The binder covered a patch of ferrous iron transport protein A, a bacterial protein, made of several β-strands and the loops beside them. The strands offered small side chains flanked by charged ones, while one loop presented a nonpolar run of alanine, proline and leucine, with an aspartate and an arginine close by.

Target sequence: MTDQTTEITLDQLTTGDQAKVVRISGERRMRRRLLDMGLITGETVAIKAVAPLGDPLELIVKGYQLSLRKQDARQIIVEVSRATTS

Starting binder sequence: EKVTFKEVEKTLKYVKKLIDKYFKKYKKELNKEIDELLKLIKEKGKKDRKKIYKKLNDIIKNIENKAKKKGKDKENAAYYIKQTLDYAIEKFLQ

The two are predicted to dock like this:
């Protein structure tokens, strides 16, 4: 049995999903802001809710609720684990 | 990315739920302001963008003031409400 992981951007997740932060792309100032919010490599993020128009996202990081626009979430690469069985 | 009036209405109802959760003490006042914004949008549509943005900004300022120094949960909730409203109104008036 092997585990399989997929790297996607955080904006592609929906309510109830969770994933692990891999890295943050984008501009230096934006990256710094996201890191200061706790979105660091290895951190687990969960999607608590998505506003009705699909933007913004309400996240949980280290037990704290955070708000993030999809444009910012596109800068965050996350790893989603999917168990593969044969 | 065009947003209909129906979608704005749905979003404003969602914001009322957030107010009920995070700003329960001010529920009556804040929900009335949300209803006034919705009524203004319904009556003016895209014809008076300045008045709609004025009302929106007043609501956001009021919520932010009520959240100020009241803890991380309330401050974060105010910001989420702000982003939710800003996005919906900007897309509707676009």
């Amino acid at each position: 049995m092997t585990d399989q992981t997929t790297e996607i951007t955080l904006d592609q997740l929906t309510t109830g999903d969770q994933a692990k932060v891999v890295r943050i792309s984008g501009e230096r100032r934006m990256r710094r802001r996201l890191l200061d919010m706790g979105l660091i490599t290895g951190e687990t993020v969960a999607i608590k809710a998505v506003a009705p128009l699909g933007d913004p996202l309400e996240l949980i990081v280290k037990g704290y609720q955070l708000s993030l626009r999809k444009q910012d979430a596109r800068q965050i690469i996350v790893e989603v684990s999917r168990a593969t069985t044969s | 990315e065009k947003v209909t009036f129906k979608e704005v209405e749905k979003t404003l109802k969602y914001v009322k739920k957030l107010i009920d959760k995070y700003f329960k003490k001010y529920k009556k006042e804040l929900n009335k302001e949300i209803d006034e914004l919705l009524k203004l949008i319904k009556e003016k549509g895209k014809k008076d963008r300045k008045k709609i943005y004025k009302k929106l900004n007043d609501i956001i300022k009021n919520i932010e003031n009520k959240a100020k120094k009241k803890g991380k949960d309330k401050e974060n909730a105010a910001y989420y409400i702000k982003q939710t409203l800003d996005y919906a109104i900007e897309k509707f008036l676009q």

All structures and outcomes here were computed, so no statement about binding rests on an experiment.

The starting binder met the target mainly through its first and fourth helices. Near the N-terminus, its V3 and E7 lay against target L53, and its Y14 against target A51 and P52. On helix 4, Y80 rested on target P56, E58 and S67 and hydrogen-bonded to the backbone of A51. Binder Q83 hydrogen-bonded to target S67, and binder Y87 covered target L53, D55 and R69. Each mutant was compared with the template, meaning the best design up to that point.

The first mutant combined E7->D in helix 1 with Y79->D in helix 4, and it ranked higher. The shorter acid at position 7 kept its contact with target L53, while position 79 only grazed target S67 as either tyrosine or aspartate. Binder N76 gained a contact with target Q65. These small shifts did not clearly explain the gain or show which substitution supplied it. Both entered the template.

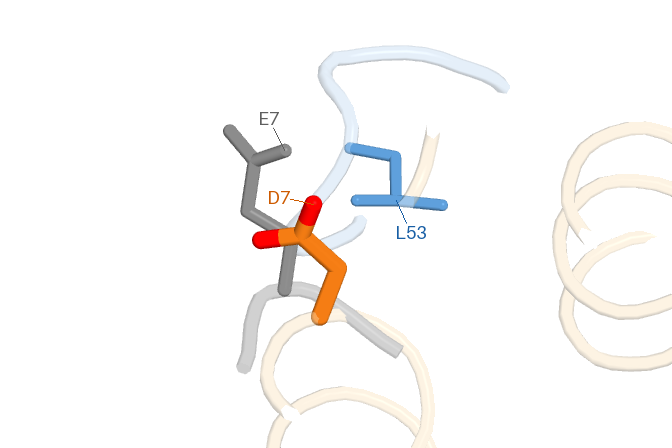
E7->D beside target L53, with the old side chain in gray, the new one in orange and target residues in blue. Each close-up shows one of several predicted models, with close polar atoms joined by dashes; a bond that most other predictions lack is treated as absent in the text.

T11->V with D86->Q left the ranking about the same. Replacing the threonine hydroxyl with a methyl group brought this helix 1 position into fuller contact with target P52 and L53, while position 86 in helix 4 had no lasting contact either way. The added nonpolar contact brought no net benefit, and the template was retained.

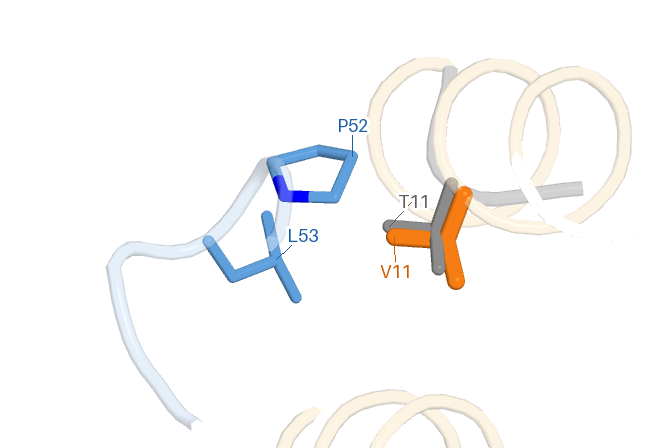
T11->V next to target P52 and L53.

Q83->L, made alone in helix 4, was predicted to stabilize the complex. Glutamine had lain against target P56 and S67 and hydrogen-bonded to the serine. Leucine kept both neighbors but gave up the bond. A nonpolar side chain probably suited the proline ring better and cost less to remove from water than an amide. L83 was carried forward.

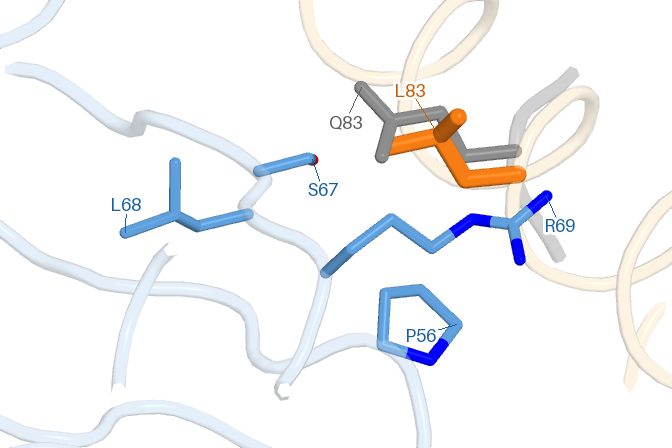
Q83->L among target P56, S67, L68 and R69.

For Y80->N with Y87->K, both in helix 4, the predicted effect was strongly negative. Of the tyrosine's partners on the target, A51, P56, E58 and S67, N80 reached only the serine. K87 stayed against target L53 and formed a salt bridge with D55, but left R69. That target arginine also lost its salt bridge to binder E90 and now had the like charge of binder K82 nearby, and binder D7 came away from target L53. The new ion pair apparently could not make up for removing two broad aromatic surfaces.

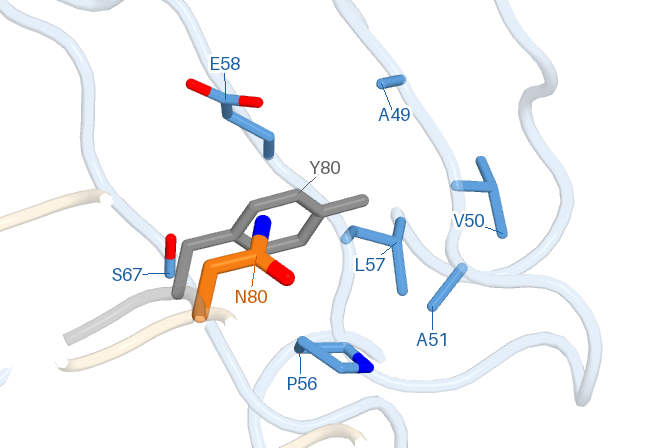
Y80->N facing target A51, P56, E58 and S67.

The mutant carrying Y14->K, Y80->F and D86->K was expected to be a weaker binder. K14 in helix 1 still met target P52 but no longer A51. F80 kept the ring contacts and lost the hydroxyl's bond to target A51, while its own backbone hydrogen-bonded to target S67. K86 lost the aspartate's faint contact with target R69, and the bridge from binder E90 to that arginine disappeared. Extra positive charge near R69 may have hurt, although the three substitutions could not be separated.

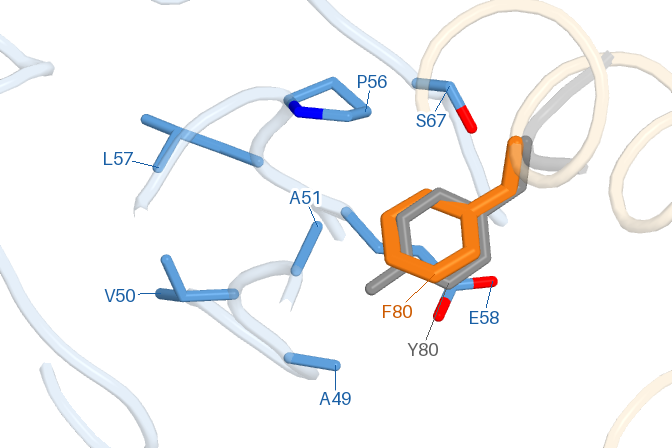
Y80->F with target A51, P56, E58 and S67 around it.

Y14->T together with Y80->K ranked far lower. The mutant could not be placed reliably on the target, so its contacts were unknown. The two tyrosines had covered target A51, P52 and P56 between them, and a short threonine and a charged, flexible lysine were probably poor replacements on that nonpolar surface.

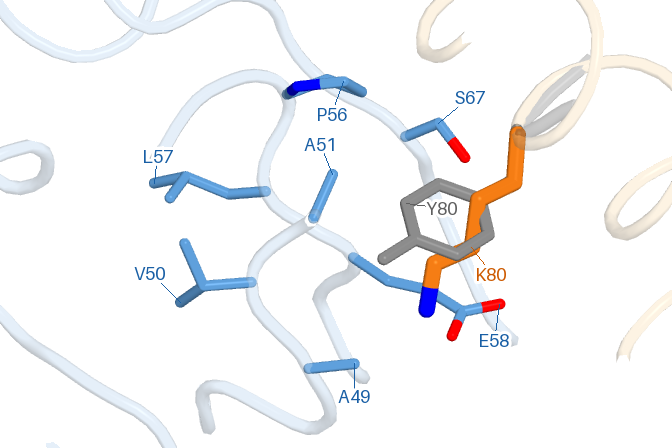
Y80->K laid onto the earlier design's pose, near target A51, P56, E58 and S67.

V3->F and D7->T were together predicted to destabilize the complex severely. Both original residues, one in the N-terminal loop and one in helix 1, had leaned on target L53. The phenylalanine found no steady partner, and the threonine only brushed the leucine. Uncovering L53 was a plausible cause of the drop, and the larger hydrophobic side chain had added no contact.

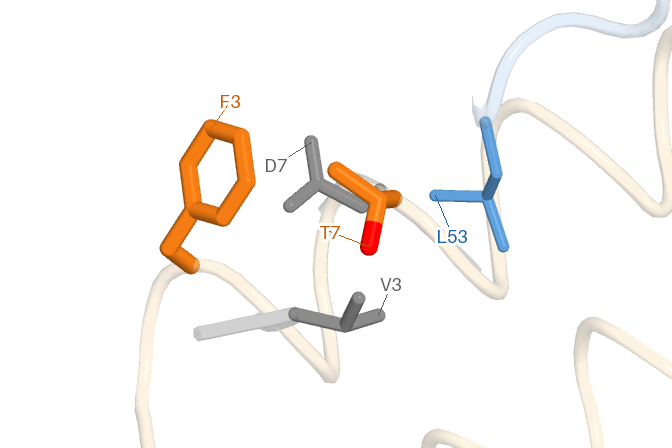
V3->F and D7->T near target L53.

L12->M in helix 1 had a roughly neutral predicted effect. Neither side chain engaged the target, so one nonpolar residue simply replaced another outside the interface. The substitution was not kept.

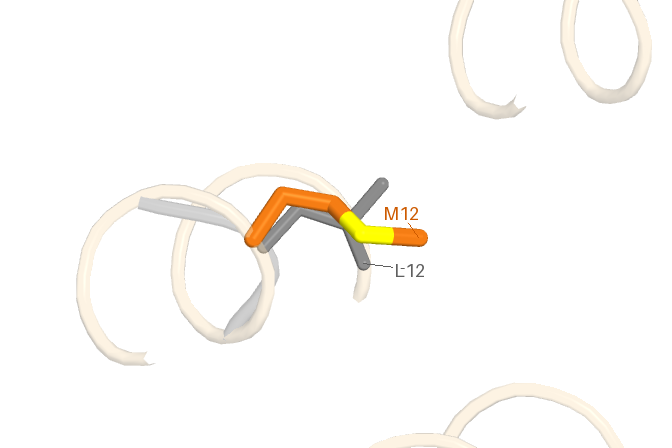
L12->M, with no target residue close enough to be drawn.

A mutant with V3->I, R49->Y and Y80->F ranked about level with the template. I3 held target L53 more loosely than valine had, and binder position 49 in helix 3 stayed clear of the target. F80 lost the hydrogen bond to the target A51 backbone but added target A49 to its neighbors. The hydroxyl therefore looked dispensable, though opposing effects could have canceled. The template stayed as it was.

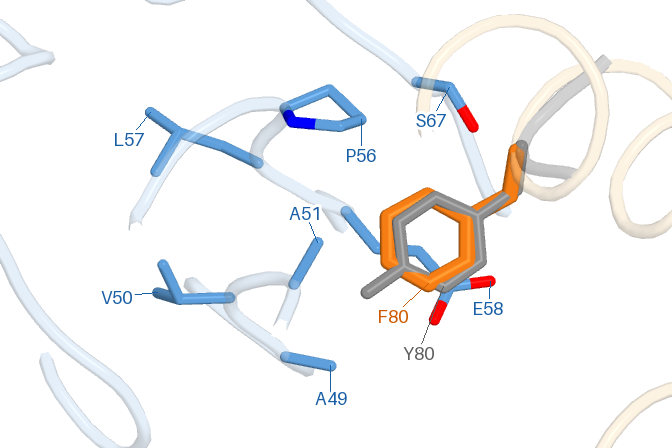
Y80->F beside target A49, A51, P56, E58 and S67.

F23->I, K74->A and Y80->F gave what was expected to be a stronger binder. Position 23, in a loop, and position 74, in helix 4, made no steady target contact before or after. F80 now reached target A49 and L57 as well as A51, P56, E58 and S67. Binder Y14 lost contact with target A51, and binder N76 lost its hydrogen bond to the target Q65 backbone.

Without its hydroxyl, the ring may have settled more fully against the strands. However, Y80->F had also appeared in a weaker and an unchanged mutant, so it could not take the credit alone, and the other two substitutions may have acted through the binder's fold. All three joined the template.

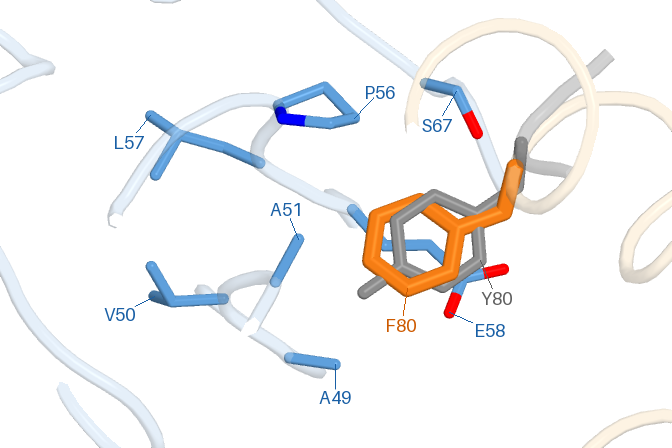
Y80->F against target A49, A51, P56, L57, E58 and S67.

I41->V in helix 2 with I59->T in helix 3 made no appreciable difference to the ranking. Both positions lay outside the interface, where trimming one side chain and making the other more polar brought no reason to change the template.

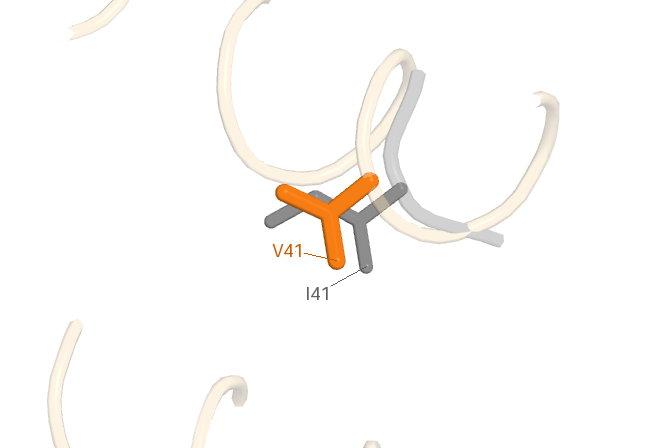
I41->V, too far from the target for any of its residues to be drawn.

The predicted effect of F5->Y with Y53->E was also negligible. These binder positions, in helices 1 and 3, did not engage the target, so the added hydroxyl and negative charge had no partner there. Neither was adopted.

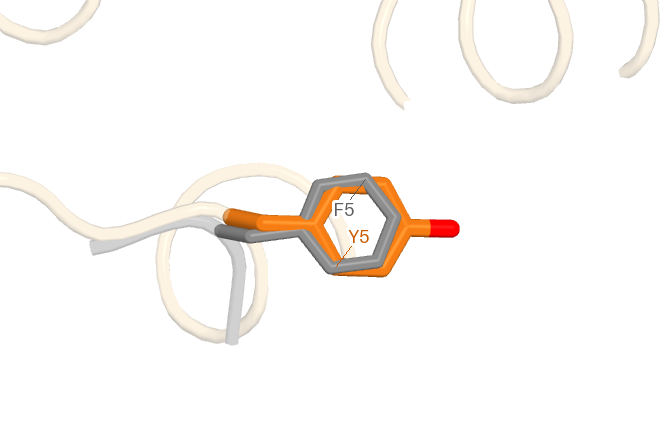
F5->Y, with no target residue within drawing range.

Three substitutions in helix 4, D73->E, L83->Y and Y87->W, were predicted to destabilize the complex greatly. E73 lost a marginal contact with target Q65. Both enlarged side chains kept their old neighbors and reached target R69, and W87 hydrogen-bonded to target D55. Binder Y14 regained target A51, and binder D79 bonded to target S67, but the salt bridge from binder E90 to R69 was lost. The larger rings may have crowded the arginine and displaced its partner. Whatever the cause, the added contacts did not make a better design.

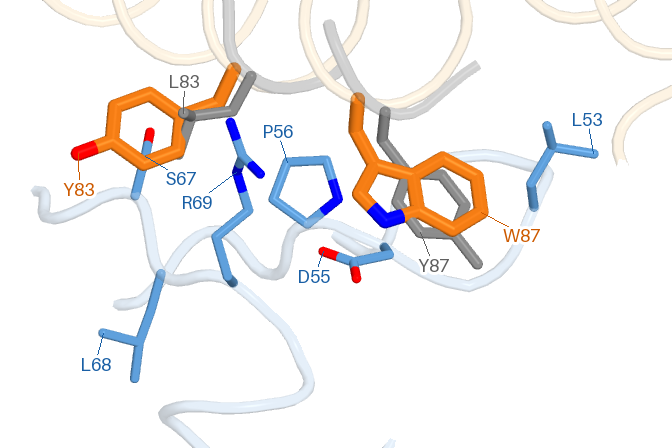
L83->Y and Y87->W alongside target L53, D55, P56, S67 and R69.

D7->Y paired with Y87->E ranked far below the template. No dependable binding arrangement emerged, so any explanation had to come from the old contacts. Glutamate would have removed the ring covering target L53 and put a negative charge beside target D55. Tyrosine at position 7 might also have been too bulky next to L53.

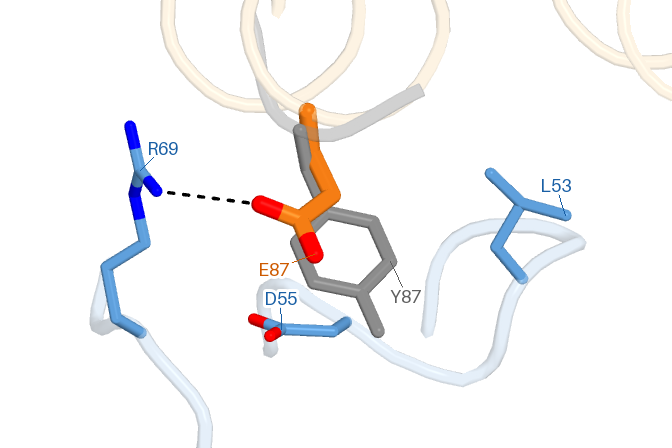
Y87->E near target L53, D55 and R69.

Combining F5->Y and L12->M left the predicted stability essentially unchanged. Both helix 1 positions again stayed off the target. The backbone of binder F80 gained a hydrogen bond to target S67 without a net benefit, and the template was kept.

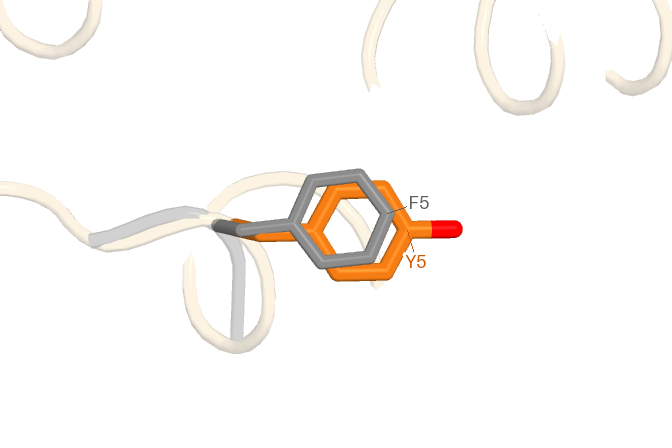
F5->Y, shown without target residues because none is near enough.

N31->H with Y53->E ranked much like the template and was not carried forward. These positions in binder helices 2 and 3 had no steady target contact in either form, which fitted the lack of effect.

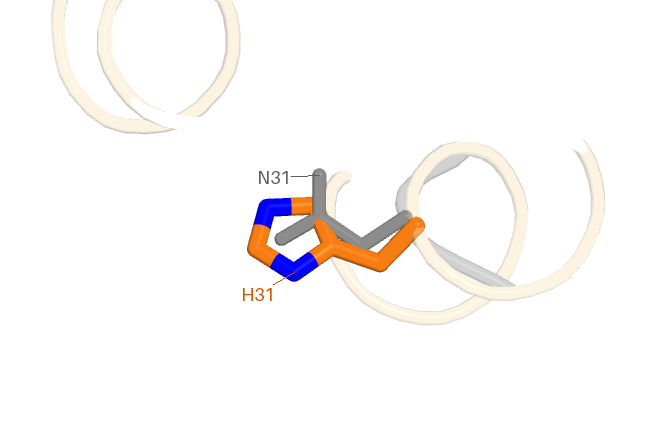
N31->H, with no target residue near enough to appear.

For F80->Y, A88->E and E90->H in helix 4, the predicted effect was sharply negative. The mutant's position on the target was too uncertain to read contacts from. Tyrosine at 80 had been accommodated in earlier templates, making the other two substitutions likelier causes. E88 put a larger, charged group where alanine had just skimmed target L53, and H90 removed the acid that paired with target R69.

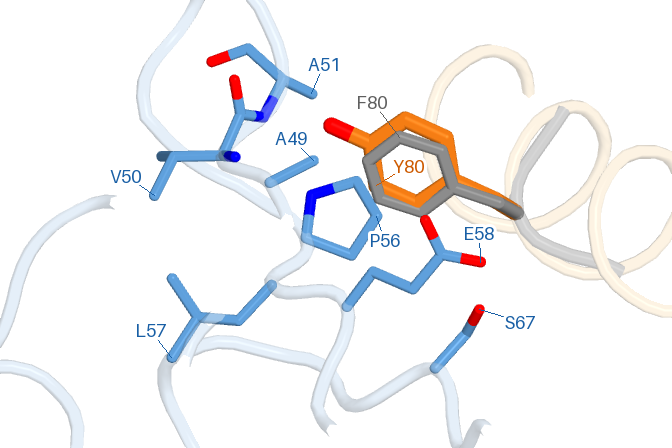
F80->Y laid onto the earlier design's pose, by target A49, A51, P56, L57, E58 and S67.

F5->Y with I34->A produced no clear change in rank. Neither the helix 1 nor the helix 2 position met the target. The backbone hydrogen bond from binder F80 to target S67 appeared again, still without an advantage, and the template stood.

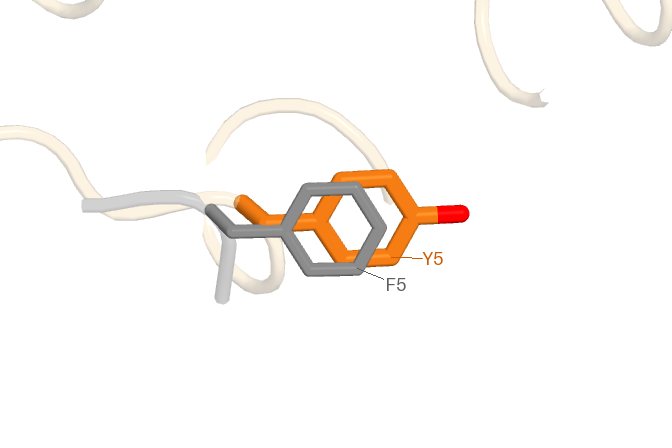
F5->Y, lying too far away for target residues to be shown.

The best design overall carried E7->D, F23->I, K74->A, Y79->D, Y80->F and Q83->L. It ranked far higher than the starting binder, and its interface was predicted with confidence.

Final binder sequence: EKVTFKDVEKTLKYVKKLIDKYIKKYKKELNKEIDELLKLIKEKGKKDRKKIYKKLNDIIKNIENKAKKKGKDAENAADFIKLTLDYAIEKFLQ

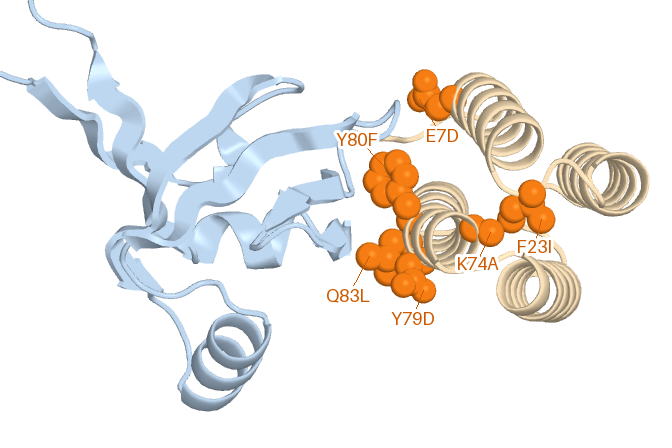
The whole final complex, with the target in pale blue, the binder in pale orange and the side chains that differ from the start as orange spheres.

The predictions favored a binder whose helix 4 carried most of the interface. Position 80 called for an aromatic ring over target A51, P56, E58 and S67, with phenylalanine also reaching A49 and L57 in the best design. Position 83 preferred leucine to glutamine against target P56 and S67, the only gain traced to a single substitution. Tyrosine at 87 suited target L53 and D55, and glutamate at 90 supplied a salt bridge to target R69 that was missing from several lower-ranked mutants.

Around that center, the best design held the target's nonpolar loop with compact V3 and D7 on L53, K10 and Y14 on P52, and T84 on A51, while its N76 met target Q65. The predictions argued against small polar or charged replacements for the rings at binder positions 14, 80 and 87, larger rings at 83 and 87, bulk at 3 or 7, an acid at 88, and positive charge near target R69. Those warnings all came from combined substitutions, so each remained an inference. Mutants changed only outside the interface left the predicted binding about where it was.